The target is a glutaredoxin-like protein from Actinomycetota. Its binding site combines helical residues, including a nonpolar patch and a pair of aspartates, with neighbouring loops that offer charged and polar groups. The binder is a 118-residue nanobody.

Target sequence: MAANEIEFYWRPGCPFCAMLRDDVERSGLPFTDVNIWEEPEAAARVRSVADGNETVPTVFVGEHALVNPSIGELTALVRAEAPELLPGN

Starting nanobody sequence: QVQLVEYGGGSVQAGGYLRLSCVASGSISSILAEGWYRQAPGKERELVASIFSTGRTVYADSVKGRFTISRDNAKNTVYLQMNSLKPEDTAVYYCAAYTSYDINAAYWGQGTQVTVSS

Computed backbone of the complex, before any changes:
């Protein structure tokens, strides 16, 4: 099985993306950036989980999706589905 | 439904400071976030700082530690304090307000020029 990972879907100029990114960086959770303006398939993936909208930030933990989550919601999902990604261990 | 007017632009020597103001009027109770953007000649508009209805703030890396965004709710005004200005900060600065998570539906001010000479 492929390892779980955190993928942060964003676009330039999005203040909500900037807010969540700051939180994720401070949390120590590892993540990969995916710019939906640069990757048409990325925009489509967001639409598939956001009722047809390109709502960002959208975060995937493996195949699980959170649309515009708080850091608390993201951390809870990671603890439940990919605890190996939690910092300090 | 939201009108924004920027004040406080001008010319300053490198190392100096300026304070920008963005006065909001209209349907301001629905604002979720306000922000400052800037656009230098030949460059794309970039996010400088935002302040959210919760009081939370975010900053571009290039301005962290030098710029501070704040809000005075009594005056419906958002400020950008710009310290330690550099020639690279030269741009037209725009205030924006968001009443939804659709950032393409932002309200914009007309912009104010900031020029930093070396």

Residues are numbered sequentially along each chain, not by an antibody convention. All structures and effects described here come from prediction, and no binding has been measured.

In the starting model, the target's Pro15, Phe16, Ala18 and Met19 form the nonpolar patch, with Asp22 and Asp23 nearby and Arg11 and Gly13 in an adjacent loop. The nanobody approaches with CDR2, CDR3 and the framework residues Tyr37 and Leu47. Each step modifies the best design so far and is judged against it.

## Step 1: R56W

The CDR2 substitution R56W is predicted to be strongly deleterious. The binder's Arg56 lies against the target's Met19, hydrogen-bonds to its backbone and forms a salt bridge with Asp23, although it also approaches the like-charged Arg26. With tryptophan, the nanobody cannot be placed reliably. A rigid, uncharged ring is probably a poor replacement for a flexible cation here.

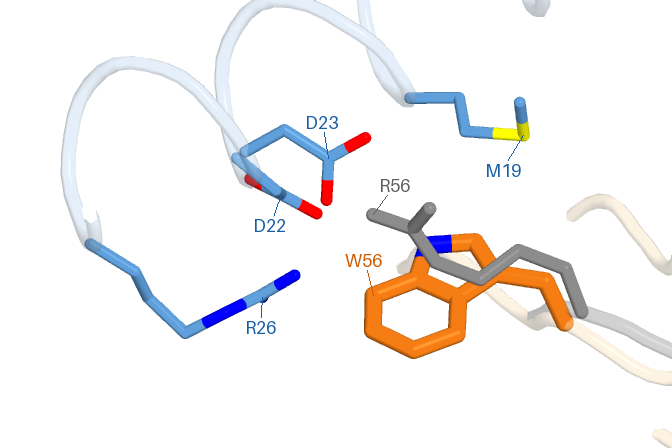
R56W, with the old side chain in gray, the new one in orange and the target's Met19, Asp22, Asp23 and Arg26 in blue. These views use one predicted model apiece and draw its polar contacts as dashes; the text goes by what most predictions agree on, which may be fewer bonds.

## Step 2: S50L and Y98F

Together, S50L in CDR2 and Y98F in CDR3 are predicted to be deleterious. Leu50 rests against the target's Pro15, which serine only grazes, and Phe98 keeps the tyrosine's contact with that proline. The binder's Leu47, however, loses its own. Crowding around Pro15 is one possible cause, but the substitutions cannot be judged separately.

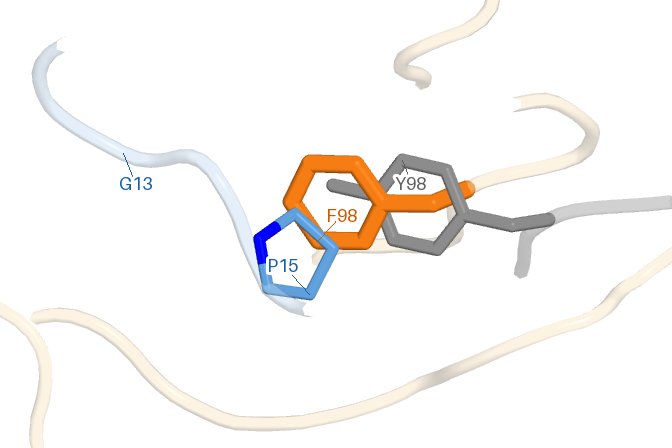
Y98F near the target's Gly13 and Pro15.

## Step 3: R56S

Shortening the CDR2 arginine with R56S is predicted to be damaging. Serine still touches the target's Met19 but makes neither the backbone hydrogen bond nor the salt bridge to Asp23. Relief from the nearby Arg26 and a new contact between the binder's Tyr98 and the target's Phe16 apparently do not compensate.

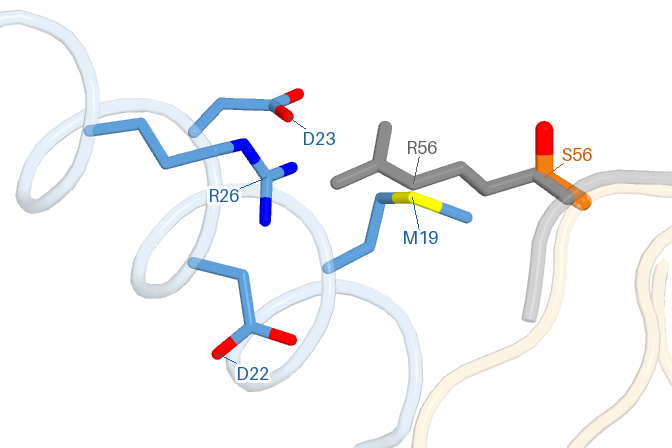
R56S beside the target's Met19, Asp22, Asp23 and Arg26.

## Step 4: R56K and I103L

The combination of R56K in CDR2 and I103L in CDR3 is predicted to be neutral. Lysine gives up the backbone hydrogen bond but stays against the target's Met19 and pairs with Asp22 as well as Asp23. Leucine reproduces the isoleucine's contacts with the target's Arg11, Cys14 and Phe16. Charge and nonpolar character are thus conserved, and the starting design is retained.

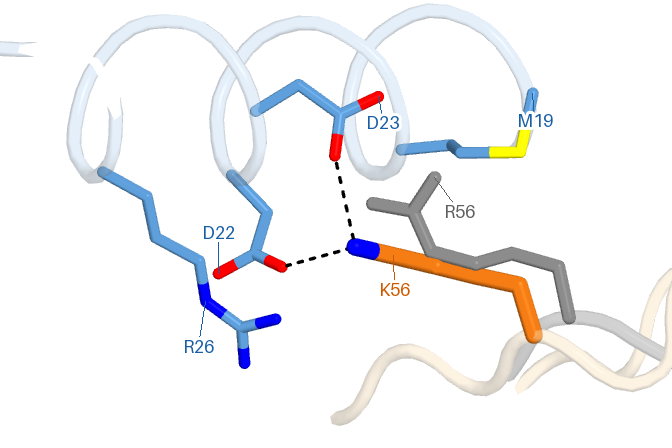
R56K with the target's Met19, Asp22, Asp23 and Arg26.

## Step 5: F52W

Enlarging a CDR2 aromatic residue with F52W is predicted to be severely damaging. The binder's Phe52 sits at the centre of the nonpolar patch, among the target's Pro15, Phe16 and Met19. The tryptophan variant yields no dependable binding arrangement, which suggests that this space cannot accommodate a fused double ring.

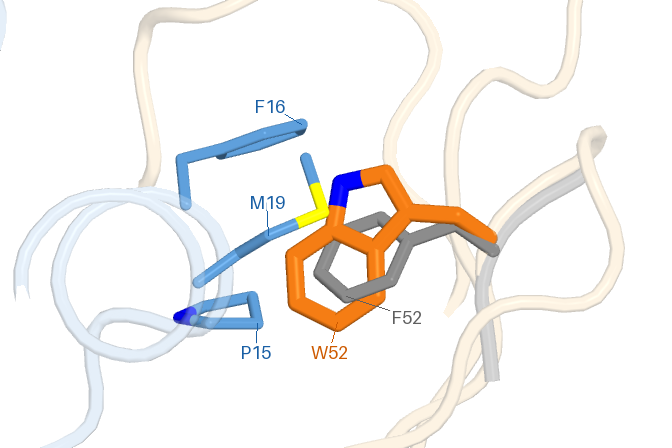
F52W among the target's Pro15, Phe16 and Met19.

## Step 6: F52Y and I103V

F52Y in CDR2, paired with I103V in CDR3, is predicted to be tolerated, with no clear gain. Tyrosine stays against the target's Pro15 and Met19 and adds a hydrogen bond to the Pro15 backbone. Both new side chains lose contact with the target's Phe16, which the binder's Leu32 and Tyr98 now touch instead. These exchanges seem to balance, and neither substitution is kept.

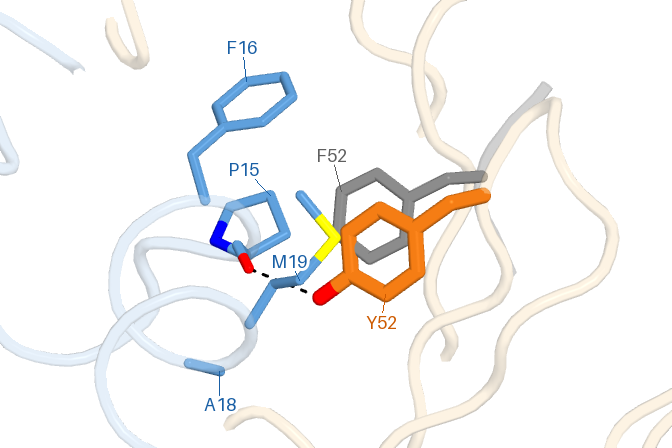
F52Y beside the target's Pro15, Phe16, Ala18 and Met19.

## Step 7: N104D

In CDR3, N104D is predicted to be beneficial. The asparagine's hydrogen bond to the target's Arg11 becomes a salt bridge. Because aspartate has nearly the same size and shape, the gain most plausibly comes from its negative charge. This variant becomes the best design so far.

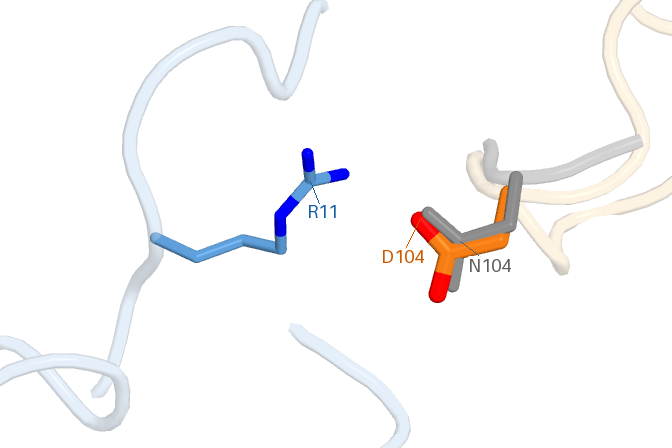
N104D next to the target's Arg11.

## Step 8: F52E and Y101W

Introducing F52E in CDR2 with Y101W in CDR3 is predicted to be highly deleterious. Beforehand, the binder's Phe52 covers the nonpolar patch and Tyr101 touches the target's Phe16 and Asn68; afterwards, the complex is too uncertain to interpret. Burying a carboxylate among nonpolar groups should be costly, although the larger ring at position 101 may also contribute.

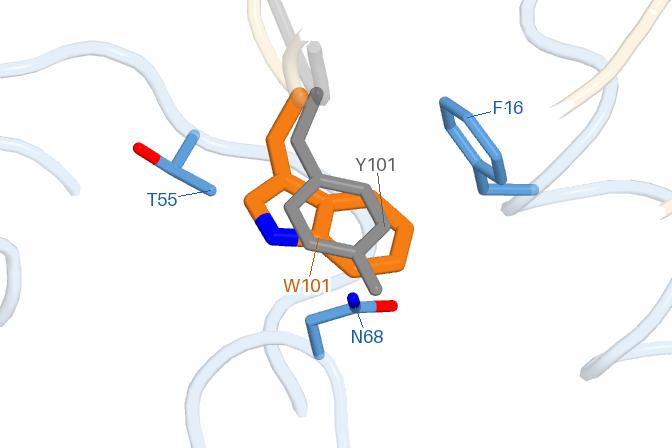
Y101W near the target's Phe16, Thr55 and Asn68.

## Step 9: R56H and V58A

The CDR2 pair R56H and V58A is predicted to be very damaging. No trustworthy placement of the nanobody emerges. Histidine is shorter than arginine and mostly uncharged, so it is ill suited to pairing with the target's Asp23, while alanine offers less surface than valine to Ala18 and Met19. Either loss could matter.

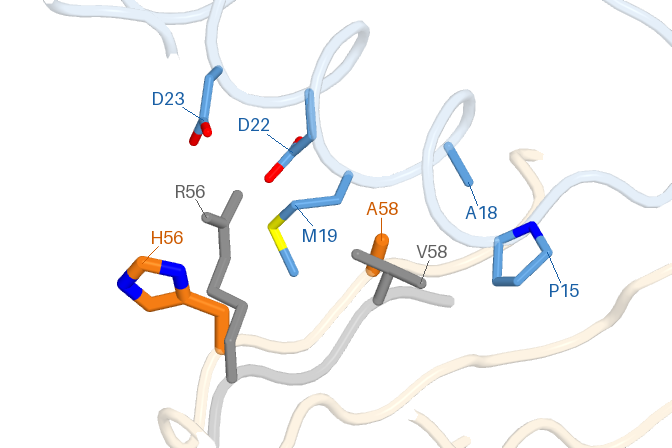
V58A and R56H with the target's Ala18, Met19, Asp22 and Asp23.

## Step 10: S30L and V58I

S30L in CDR1 and V58I in CDR2 are jointly predicted to be neutral. Position 30 makes no persistent contact with either side chain. Isoleucine keeps the valine's contacts with the target's Ala18 and Met19 and also reaches Asp22. Meanwhile, the binder's Arg56 trades its backbone hydrogen bond for a salt bridge with Asp22. The pair is not carried forward.

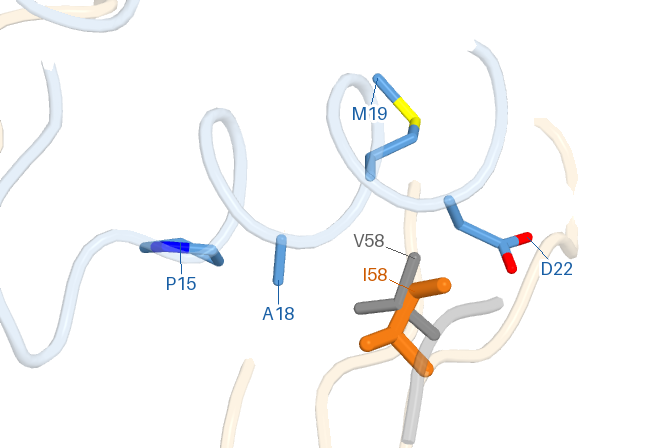
V58I beside the target's Ala18, Met19 and Asp22.

## Step 11: Y101T

The CDR3 substitution Y101T is predicted to be tolerated, leaving the design about level. Threonine still touches the target's Phe16 but no longer reaches Asn68. An aromatic ring therefore appears dispensable here, although without a gain the tyrosine stays.

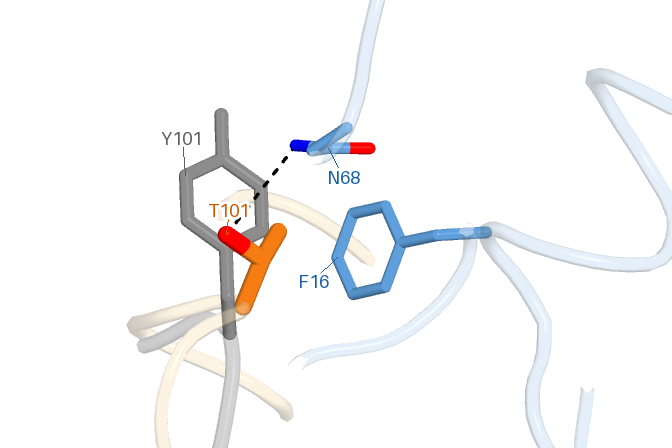
Y101T with the target's Phe16 and Asn68.

## Step 12: R56K

Made alone in CDR2, R56K is predicted to be deleterious. Lysine preserves the contact with the target's Met19 and the salt bridge to Asp23, but loses the backbone hydrogen bond and comes close to Arg26. Unlike in step 4, it does not engage Asp22, which may account for the different outcome, though the designs also differ at positions 103 and 104. Positive charge alone seems not to reproduce arginine's broad guanidinium group.

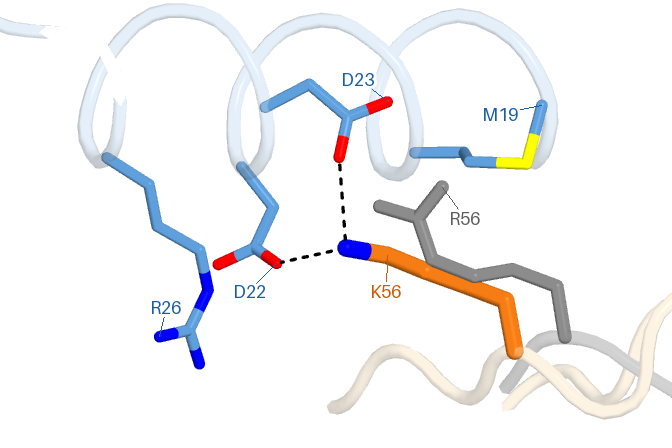
R56K near the target's Met19, Asp22, Asp23 and Arg26.

## Step 13: F52R and R56F

Exchanging two CDR2 residues through F52R and R56F is predicted to be severely deleterious. The model finds no convincing way to seat this variant. In the previous arrangement, the swap would put a charge on the target's nonpolar patch and a nonpolar ring beside Asp23, so each side chain probably faces the wrong environment.

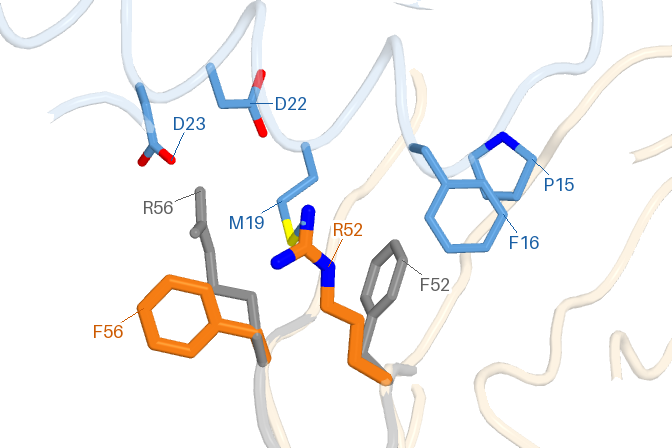
F52R and R56F, overlaid on the earlier design's pose, with the target's Pro15, Phe16, Met19, Asp22 and Asp23.

## Step 14: I103V

On its own, I103V in CDR3 is predicted to be neutral. Valine maintains the contacts with the target's Arg11, Cys14 and Phe16 despite being one carbon smaller. Taken with steps 4 and 6, this suggests that the position accepts several branched aliphatic residues. Isoleucine is retained.

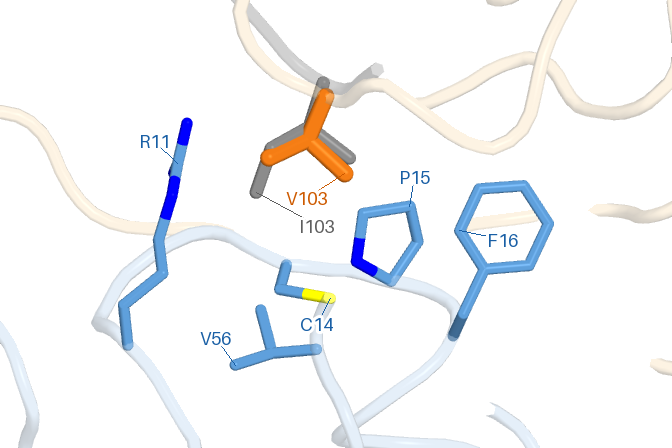
I103V among the target's Arg11, Cys14 and Phe16.

## Step 15: Y98G and D104E

The CDR3 substitutions Y98G and D104E are together predicted to be strongly damaging. Glycine loses the tyrosine's contact with the target's Pro15, glutamate fails to sustain the salt bridge to Arg11, and the binder's Ile103 leaves Cys14. Glycine may loosen the loop, or the longer acid may be misplaced; this step cannot distinguish between them.

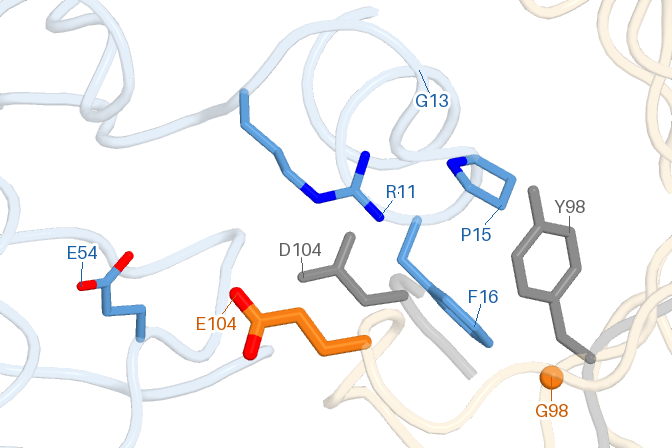
D104E and Y98G with the target's Arg11, Gly13, Pro15 and Phe16.

## Step 16: A33V and Y101L

Combining A33V in CDR1 with Y101L in CDR3 is predicted to be advantageous. Where alanine touches only the target's Phe16, valine also reaches Pro15. Leucine keeps the tyrosine's contacts with Phe16 and Asn68 and adds Thr55.

Elsewhere, the binder's Leu32 meets Phe16 and Leu47 meets Gly13, while Ile103 withdraws from Cys14 and Phe16. Arg56 again exchanges its backbone hydrogen bond for a salt bridge with Asp22, so that bond is apparently not essential. A closer fit around the nonpolar patch may explain the gain, but neither substitution can be credited alone. Both enter the best design so far.

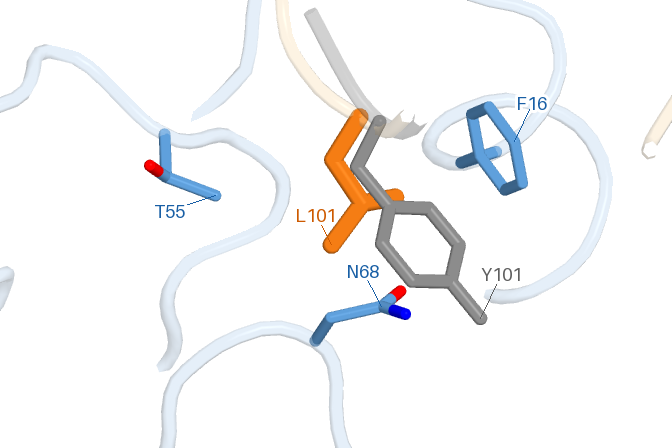
Y101L beside the target's Phe16, Thr55 and Asn68.

## Step 17: V33Y and I103P

V33Y in CDR1 with I103P in CDR3 is predicted to be highly damaging. In the parent design, Val33 fits against the target's Pro15 and Phe16, and Ile103 touches the target's Arg11 and Trp37. The variant has no well-defined binding mode. Tyrosine may overfill the valine's space, and proline may distort CDR3.

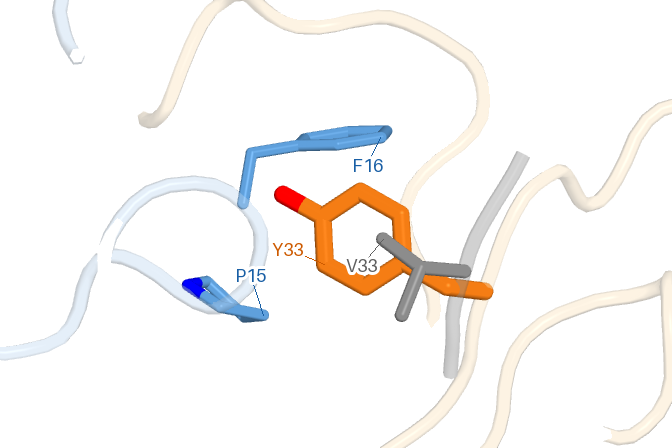
V33Y next to the target's Pro15 and Phe16.

## Step 18: V58I and A106P

The pairing of V58I in CDR2 and A106P in CDR3 is predicted to be beneficial. Ile58 touches the target's Ala18 and Met19, as valine does, and position 106 remains without a lasting contact, so local contacts do not explain the gain.

Other CDR3 contacts do change: Tyr98 hydrogen-bonds to the target's Arg11, Ile103 meets Phe16 and Thr55, and Leu101 loses its contacts. Since V58I brings no gain with a different partner in step 10, proline may be reshaping the loop, but it is never tested alone. Both substitutions are carried forward.

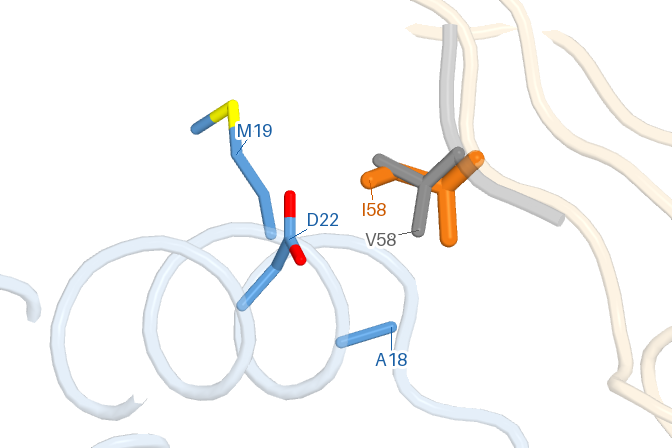
V58I with the target's Ala18, Met19 and Asp22.

## Step 19: R56H and D104T

R56H in CDR2, together with D104T in CDR3, is predicted to be deleterious. Histidine remains against the target's Met19 but forfeits the salt bridges to Asp22 and Asp23. By this stage, the binder's Asp104 hydrogen-bonds to the target's Thr55 instead of pairing with Arg11; threonine keeps the contact but not the bond. Either polar loss could be responsible, and neither substitution is kept.

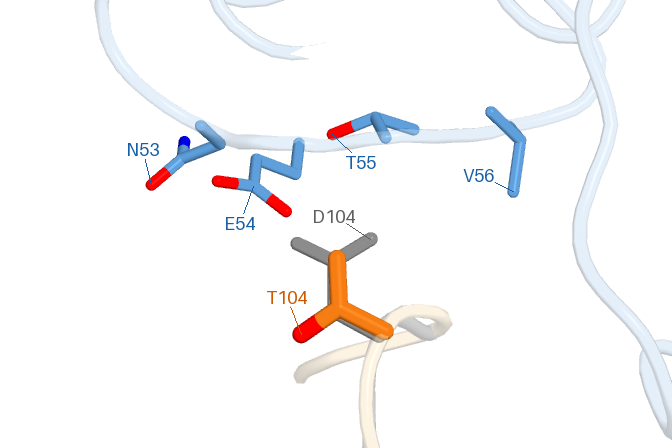
D104T near the target's Asn53, Glu54, Thr55 and Val56.

The best design overall is that of step 18, which carries A33V, V58I, Y101L, N104D and A106P. It is predicted to be far better than the starting nanobody, and its interface is modelled with confidence.

Final nanobody sequence: QVQLVEYGGGSVQAGGYLRLSCVASGSISSILVEGWYRQAPGKERELVASIFSTGRTIYADSVKGRFTISRDNAKNTVYLQMNSLKPEDTAVYYCAAYTSLDIDAPYWGQGTQVTVSS

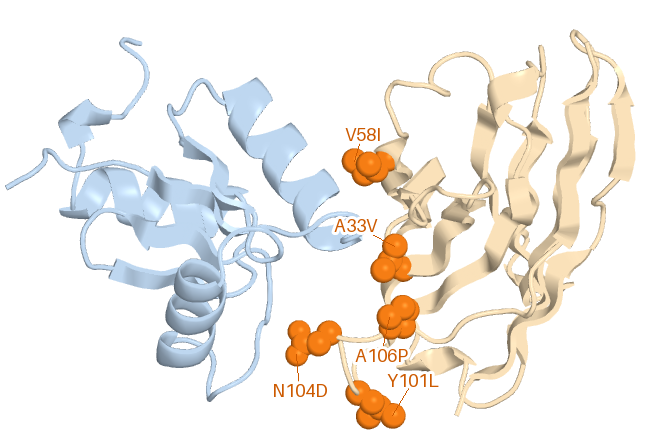
The final complex, with the target in pale blue, the binder in pale orange and the side chains that differ from the start as orange spheres.

The predictions favor a binder that covers the target's Pro15, Phe16, Ala18 and Met19 with closely fitted nonpolar side chains. A single aromatic ring at binder position 52 forms the centre, surrounded by Leu32, Val33, Leu47, Ile58, Tyr98 and a branched aliphatic residue at 103. The framework's Tyr37 hydrogen-bonds to the backbone of the target's Gly13, although it is never varied.

At the edges, the predictions favor arginine at binder position 56, facing the target's Asp22 and Asp23, and aspartate at 104, within reach of Arg11 or Thr55. The tyrosine at 98 also supplies a hydrogen bond to Arg11 in the final model. Position 101 appears more permissive, and proline at 106 may help indirectly.

The clearest changes to avoid are tryptophan at 52 or 56 and the loss of positive charge at 56, where even lysine is an unreliable substitute. A charge at 52, a bulky ring at 33, glycine at 98, proline at 103 and other replacements for Asp104 also look unfavorable, although each is seen only alongside another substitution.